# Sequence edits in a minibinder against a nucleotide binding protein

Target, a nucleotide binding protein: MTDPETDAPAADDGPVVVLLDVLPNGRPDDDRPQYRKSPVAYGLGTDAFRLYELTLDEEADVSVSHRLALDGPAVGRYREVSFDDLTRNAAAEIEYAVEDIVEGDEKRFVDFYNEAGPITLRLHQLNLLPGIGKQLRNKVLDERKRGPFESFEEVSERVTGLHHPREVLVERIVEEIHEEDLKYRRFVGYEE

Starting design, a minibinder of 63 residues: MNPDFQEFKEYTSGLQSKAAGIARLEELVARYEARRAKDPKGLSPKDEAKLEAFKELLAELKQ

Backbone model:
Amino acid sequence: MTDPETDAPAADDGPVVVLLDVLPNGRPDDDRPQYRKSPVAYGLGTDAFRLYELTLDEEADVSVSHRLALDGPAVGRYREVSFDDLTRNAAAEIEYAVEDIVEGDEKRFVDFYNEAGPITLRLHQLNLLPGIGKQLRNKVLDERKRGPFESFEEVSERVTGLHHPREVLVERIVEEIHEEDLKYRRFVGYEE
Amino acid sequence: MNPDFQEFKEYTSGLQSKAAGIARLEELVARYEARRAKDPKGLSPKDEAKLEAFKELLAELKQ
């Protein structure tokens, strides 16, 4: 038997979400009597940053920031939703869920700096990040030729002027979640 | 008033209970303090402002 405190959800349990909000009494706009309502939650997918509304098993003991597999035992039904469908609390939690995902999988996001490429003749994926213009972009490109970055600390040490590389990634991911009309999206994608 | 403080006051007032709000703020404070300790450059000014707002609101809720 595996130790449940150390195991990630099983690979075949579908998308994993970070919980943004938990409504143990169901949605406020559900007029049915309380005994007919399931608990509801909102979650942010850890792989593609998609948003979900889901029902919870009544016995699930979960809270904001908890990770759940959508096809796992704690979840009844789920559907994908837009940013505008979220509760105010779920919307406010997005930034902290993104931070959790990025910090918990640092190499994946550091590899954005290692692998980012051009979008057009004049626009680069690095330029999507807030505060990264031509000078910082060129410094990242020059430094990564000397060897890949292994951490956010290494990015900030090697790239003079890029002080908080984790924060600028988080800001961009949050922007992509909020803004349905962005022309270029790098982080928000489709579930497989 | 610190805009982060007002945002988090509204956020915590929407949680199930005062105890849930306290617990969430304690988790966020612990996260930001750990980040500060891990990074030799410390927290950015933006993150310092957030940590201060979390602490102020936490103190208000625990009164």

The site was a largely helical, acidic surface of the target. Target Tyr96 lay against Phe8, Leu28 and Phe54, which came from the binder's first, second and third helices. To one side, binder Tyr11, Gln16 and Arg24 met target Asn89, Pro24 and Val64, respectively. Arginines and lysines of the binder paired with target Glu93, Glu95, Glu99, Glu103 and Glu171, while the loop before its third helix reached target His164 and Glu167.

All structures and changes in binding described here were computed predictions rather than laboratory measurements. Each round edited the best design so far, called the parent sequence, and was compared with it.

## Round 1: F54Y

The F54Y variant was predicted to bind worse and was dropped. Phe54, in the binder's third helix, had rested against target Tyr96, and with tyrosine the binder could not be placed reliably. The added hydroxyl may have been costly to bury without a hydrogen-bonding partner.

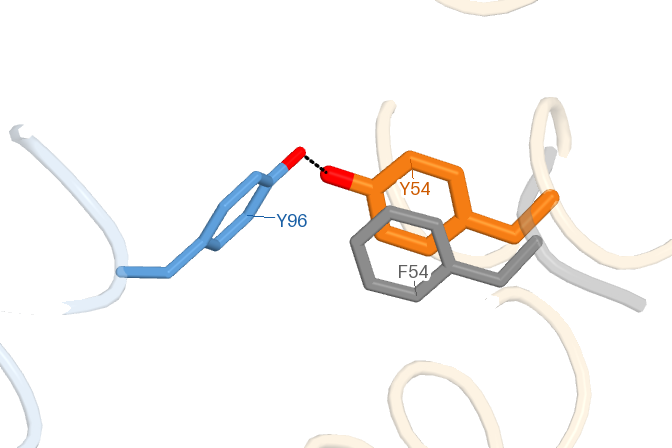
F54Y beside target Tyr96, with the old side chain in gray, the new one in orange and the target residue in blue. Throughout, dashed lines are the polar contacts of just the one model drawn; the discussion ignores those that don't recur across predictions.

## Round 2: Y11H

With Y11H in the first helix, the design was predicted to bind better, and it became the parent sequence. Tyrosine had simply leaned on target Asn89. Histidine hydrogen-bonded to target Asn89 and Glu93 and fitted against both, as well as Ala92. Its smaller ring, whose nitrogens can donate or accept hydrogen bonds, probably suited this polar patch.

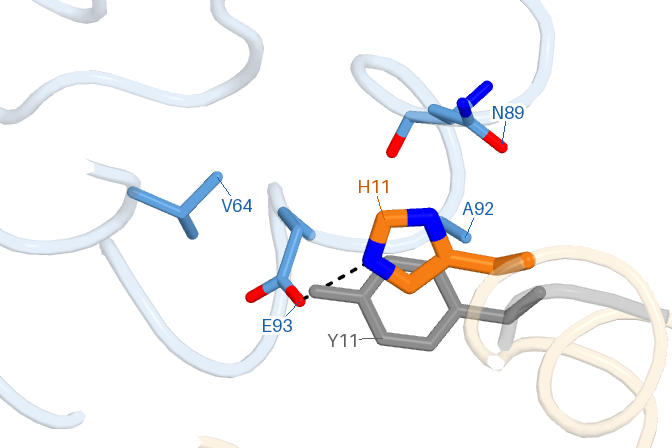
Y11H with target Val64, Asn89, Ala92 and Glu93.

## Round 3: L28M and R35M

Together, L28M and R35M gave a variant predicted to bind far worse, and neither was kept. In the binder's second helix, Leu28 had touched target Tyr96, and Arg35 had formed salt bridges with target Glu99 and Glu103. No dependable complex emerged. Uncharged methionine cannot replace those bridges, although either edit could have caused the decline.

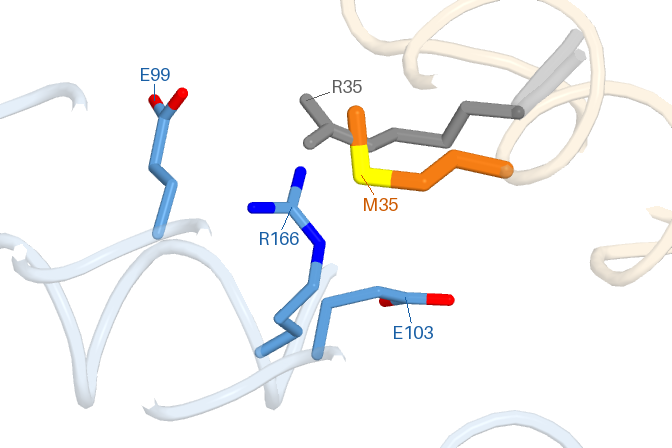
R35M with target Glu99, Glu103 and Arg166.

## Round 4: F8M

F8M was carried forward, as the variant was predicted to bind better. This first-helix position stayed against target Tyr96. Elsewhere, the backbone of binder Gly14 gained a hydrogen bond to target Asn89, and binder Tyr32 settled against target Glu99. Exchanging a rigid ring for a flexible hydrophobic chain may have let the helices sit closer to the target.

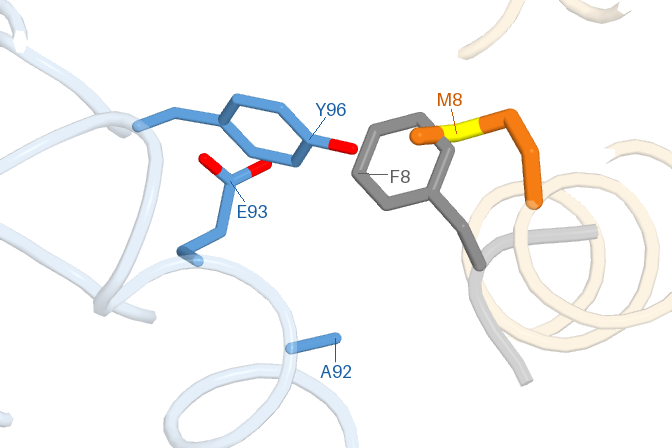
F8M with target Ala92, Glu93 and Tyr96.

## Round 5: L15E, R24K and L28F

A variant carrying L15E, R24K and L28F was predicted to bind far worse and was discarded. Binder Leu15, in a loop, had grazed target Asn89; binder Arg24 had contacted target Val64 and paired with Glu93; and binder Leu28 had met target Tyr96. The variant's placement was uncertain. Added negative charge near an acidic surface, a shorter basic side chain and crowding by phenylalanine were all possible causes.

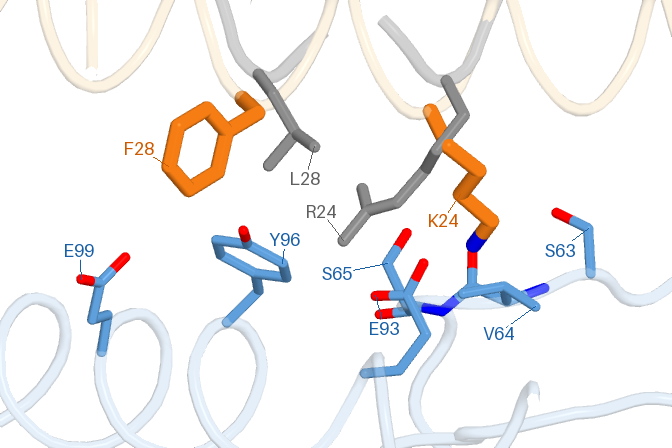
R24K and L28F, overlaid on the parent's pose, near target Val64, Glu93 and Tyr96.

## Round 6: R35A, K50R and Q63R

After R35A, K50R and Q63R, the binder was predicted to bind much worse, so the parent sequence stood. Binder Arg35 had bridged to target Glu99 and Glu103, and binder Lys50 to target Glu95, while the binder's terminal Gln63 had no lasting contact. The variant found no convincing arrangement. Losing the charge at position 35 was a plausible cause, but was not isolated.

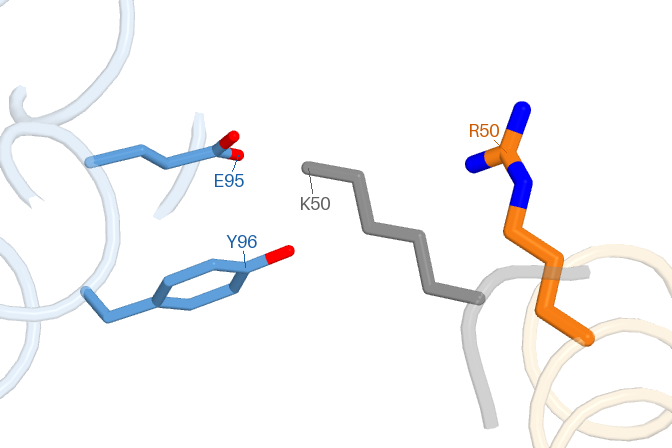
K50R, overlaid on the parent's pose, with target Glu95 and Tyr96.

## Round 7: R24Y and E27A

The second-helix pair R24Y and E27A yielded a design predicted to bind better, and both edits were retained. Binder Tyr24 kept the contact with target Val64 and replaced the salt bridge to target Glu93 with packing and a hydrogen bond. Binder Glu27 had only brushed target Ser65, and alanine made no persistent contact. A ring tipped with a hydroxyl may suit this mixed hydrophobic and acidic patch, though removing a negative charge could also have helped.

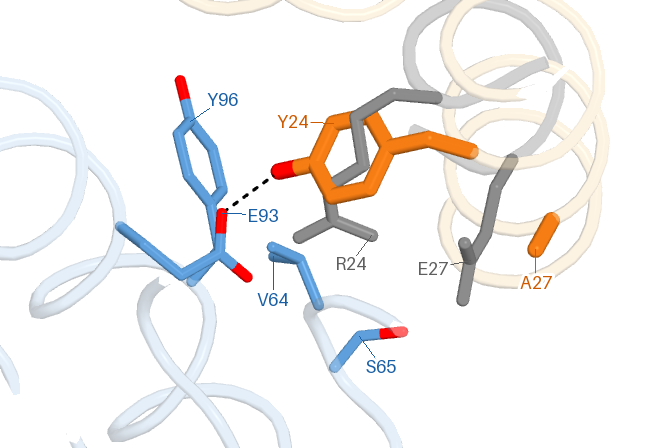
R24Y and E27A with target Val64, Ser65, Glu93 and Tyr96.

## Round 8: L43F

The L43F variant was predicted to bind far worse and was set aside. Neither side chain at this loop position engaged the target steadily, yet the binder shifted. Its Arg35 lost the salt bridge to target Glu99, and its Pro40 left target Glu153. The larger ring may have acted indirectly by reshaping the loop.

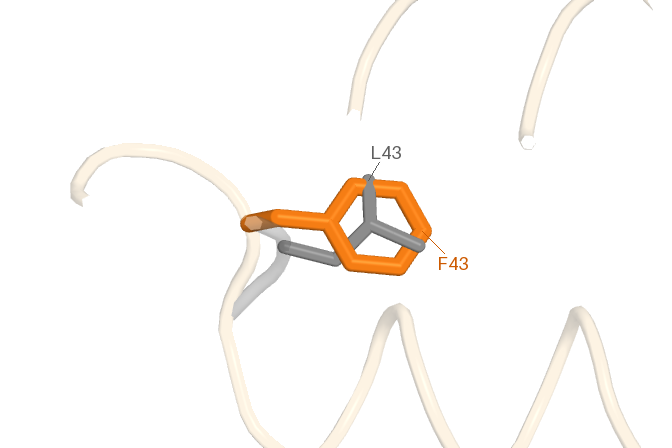
L43F, with the parent overlaid on the variant's pose and no target residue close enough to draw.

## Round 9: F5Y

F5Y produced a design predicted to bind much worse, leaving the parent sequence unchanged. Phe5, in the binder's first helix, had no stable contact with the target, and the variant lacked a well-defined placement. The contacts did not explain this result.

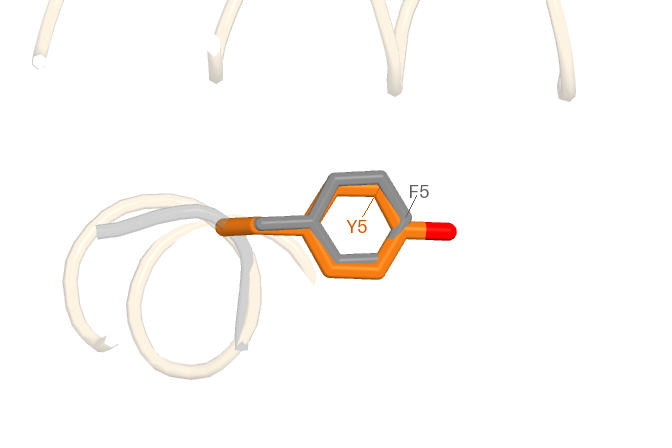
F5Y, overlaid on the parent's pose, with no target residue in drawing range.

## Round 10: Y24R and A34K

With Y24R and A34K, the binder was predicted to bind worse, and both edits were dropped. The restored binder Arg24 touched target Val64 and regained its salt bridge to Glu93, but lacked tyrosine's packing against that glutamate. Binder position 34 stayed off the interface, while binder Lys38 lost a salt bridge to target Glu106. The result fitted a preference for tyrosine at position 24 without excluding an effect of A34K.

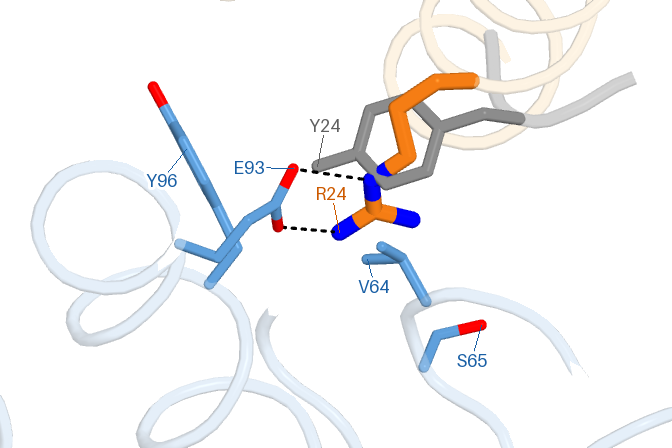
Y24R with target Val64, Ser65, Glu93 and Tyr96.

## Round 11: A49L

The A49L variant was predicted to bind about as well as the parent sequence and was not adopted. Neither alanine nor leucine at this third-helix position held a contact with the target, so the extra hydrophobic bulk apparently added nothing to the interface.

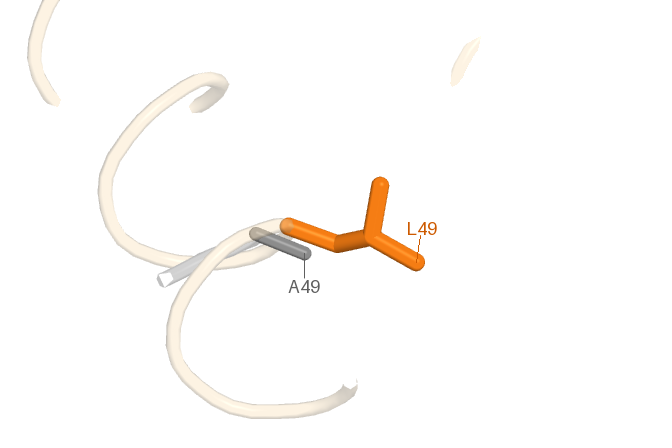
A49L, with no target residue near enough to show.

## Round 12: D4Y, S13A and L43F

Combining D4Y, S13A and L43F gave a design predicted to bind better, which became the parent sequence. None of these first-helix and loop positions contacted the target steadily, before or after. Elsewhere, binder Arg31 gained a salt bridge to target Glu103, binder Asp39 replaced Pro40 against target Glu153, and the backbone of binder Gly42 hydrogen-bonded to target His164. The benefit appeared indirect and could not be assigned to any one edit. L43F alone had been strongly unfavorable, so its companions either outweighed or altered its effect.

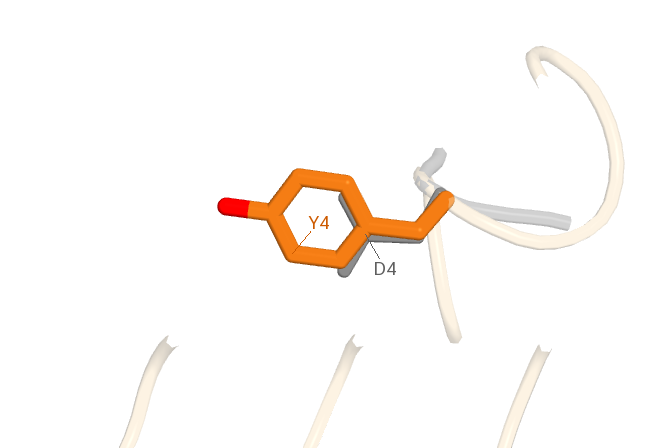
D4Y, with no target residue close enough to draw.

## Round 13: R31Y and D39E

The variant with R31Y and D39E was predicted to bind far worse and was rejected. Binder Arg31, in the second helix, had hydrogen-bonded to the backbone of target Tyr96 and formed salt bridges with target Asp100 and Glu103. Binder Asp39 had sat against the like-charged target Glu153. No reliable complex was obtained. Tyrosine's lack of charge probably mattered, although the longer acid at position 39 might have added repulsion.

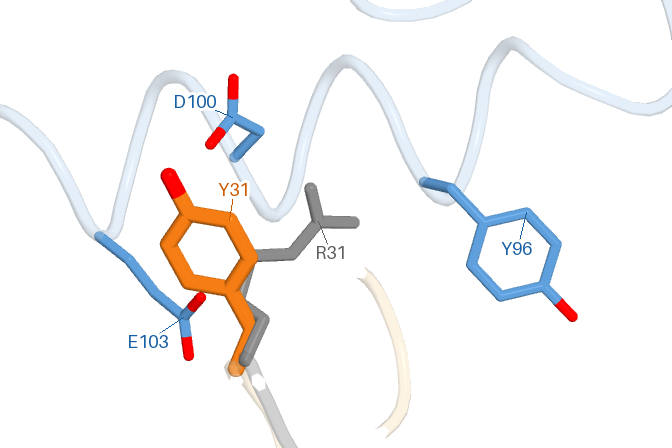
R31Y, overlaid on the parent's pose, with target Tyr96, Asp100 and Glu103.

## Round 14: R31G and D39I

R31G and D39I also gave a design predicted to bind far worse, and were not kept. Binder Ile39 stayed against target Glu153 without the charge conflict, but binder Gly31 made none of arginine's contacts. Binder Leu28, Arg35 and Gly42 also lost their links to target Tyr96, Glu99 and His164, respectively. With the previous round, this suggested that binder Arg31 anchored the region, though position 39 changed both times.

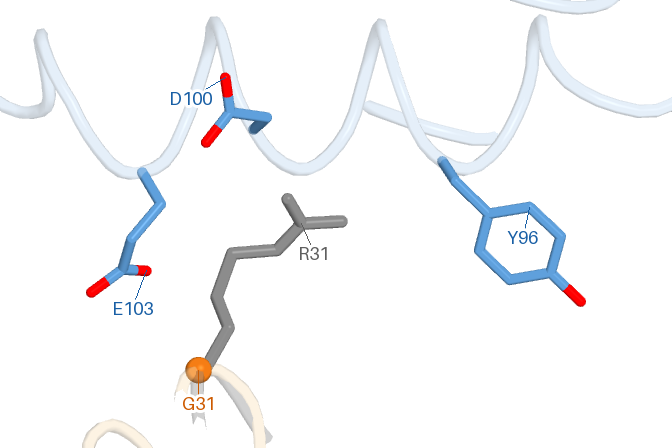
R31G with target Tyr96, Asp100 and Glu103.

## Round 15: L15I, K41Y and D47E

L15I, K41Y and D47E left predicted binding essentially unchanged, and the parent sequence was retained. Binder Ile15 lay against target Val64 as leucine had, and binder Tyr41 only skimmed target His163 and His164. In the third helix, binder Glu47 preserved the salt bridge to target Arg166 and remained near the like-charged Glu167. New contacts elsewhere, including those of binder Gln16 with target Val62 and Ser63, brought no net predicted gain.

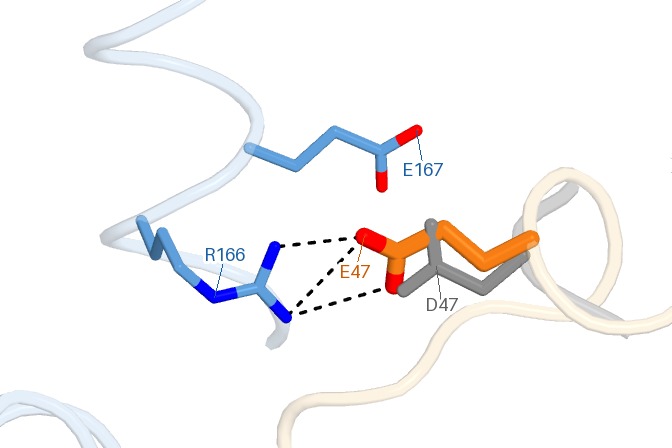
D47E with target Arg166 and Glu167.

## Round 16: Q16G, Y24R and R35A

Carrying Q16G, Y24R and R35A, the binder was predicted to bind worse, and the edits were discarded. Binder Gly16 lost the contact with target Pro24, and binder Ala35 lost the bridges to target Glu99 and Glu103. Binder Arg24 still lay against target Val64 and Glu93, pairing with the latter. Binder Arg31 switched from target Asp100 to Glu99, perhaps compensating in part for the missing arginine. The individual effects could not be separated.

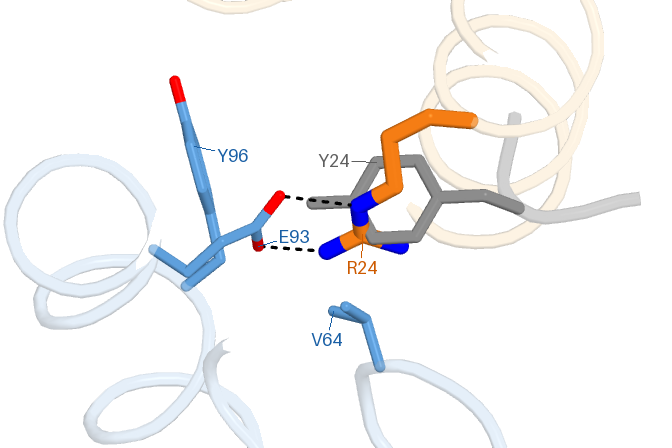
Y24R with target Val64, Glu93 and Tyr96.

## Round 17: Q16E and L28A

The Q16E and L28A variant was predicted to bind worse and was not carried forward. Binder Glu16 scarcely reached target Pro24, and binder Ala28 no longer met target Tyr96. Binder Arg31 also lost its hold on target Asp100 and the Tyr96 backbone. Leucine may have helped seat the second helix, although the new charge at position 16 could have contributed.

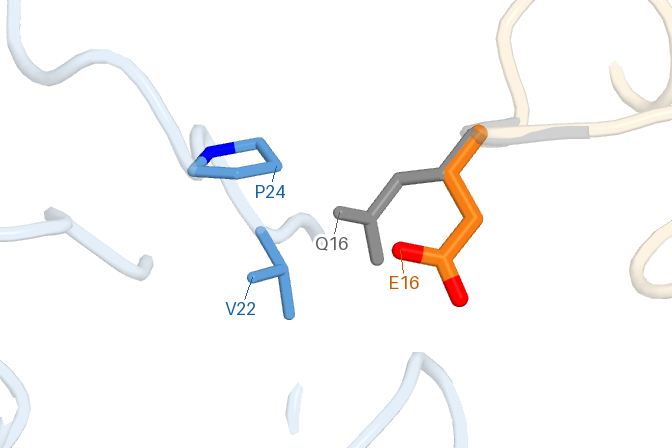
Q16E with target Val22 and Pro24.

## Round 18: L15H

With L15H, the design was predicted to bind about equally well, so the parent sequence remained. Histidine rested on target Val64 just as leucine had, suggesting that this loop contact did not require a strictly hydrophobic side chain.

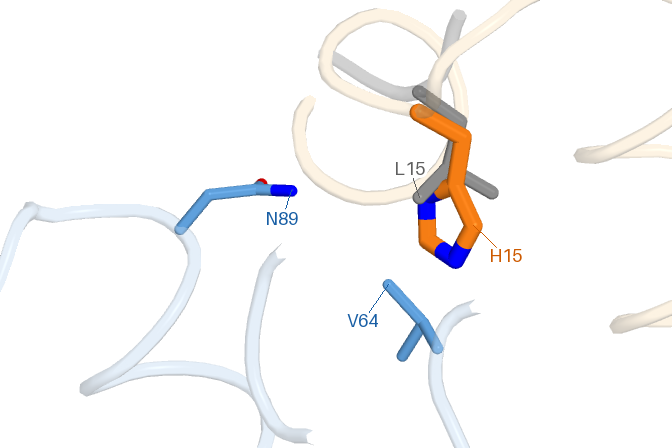
L15H with target Val64 and Asn89.

## The design with D4Y, F8M, Y11H, S13A, R24Y, E27A and L43F

The best design came from round 12 and was predicted to bind far better than the starting design, with a confidently modelled interface.

Final sequence: MNPYFQEMKEHTAGLQSKAAGIAYLEALVARYEARRAKDPKGFSPKDEAKLEAFKELLAELKQ

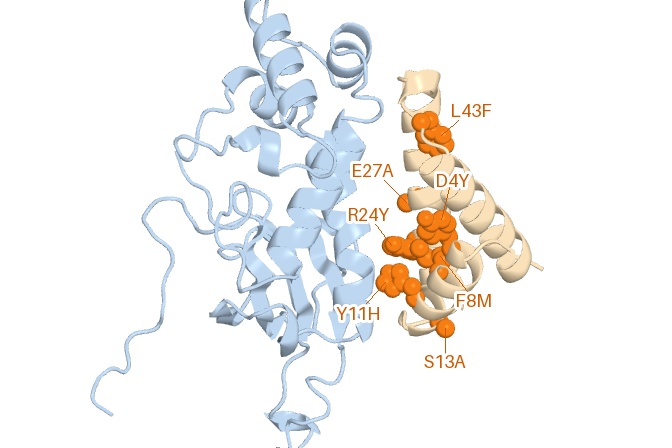
The whole final complex, with the target in pale blue, the binder in pale orange and side chains that differ from the start as orange spheres.

## What the target wants from a binder

The predictions favored hydrophobic side chains around target Tyr96, supplied by binder Met8, Leu28 and Phe54. Beside them, they favored hydrogen-bonding rings: binder His11 against target Asn89 and Glu93, and binder Tyr24 against target Val64 and Glu93. Of the retained edits, only Y11H and F8M were favorable in isolation; the others earned their place in combinations.

Along the acidic stretch from target Glu95 to Glu106, the favored design presented positive charge through Arg31, Arg35, Lys38 and Lys50. Binder Lys46 and Asp47 extended the charge pairing to target Glu171 and Arg166.

The predictions argued against tyrosine at binder positions 5 and 54, and against replacing binder Leu28, Arg31 or Arg35, although those replacements always accompanied other edits. Binder positions 15 and 49 tolerated some variation. Positions without target contacts still called for caution, since edits at 5 and 43 each lowered predicted binding sharply when made alone.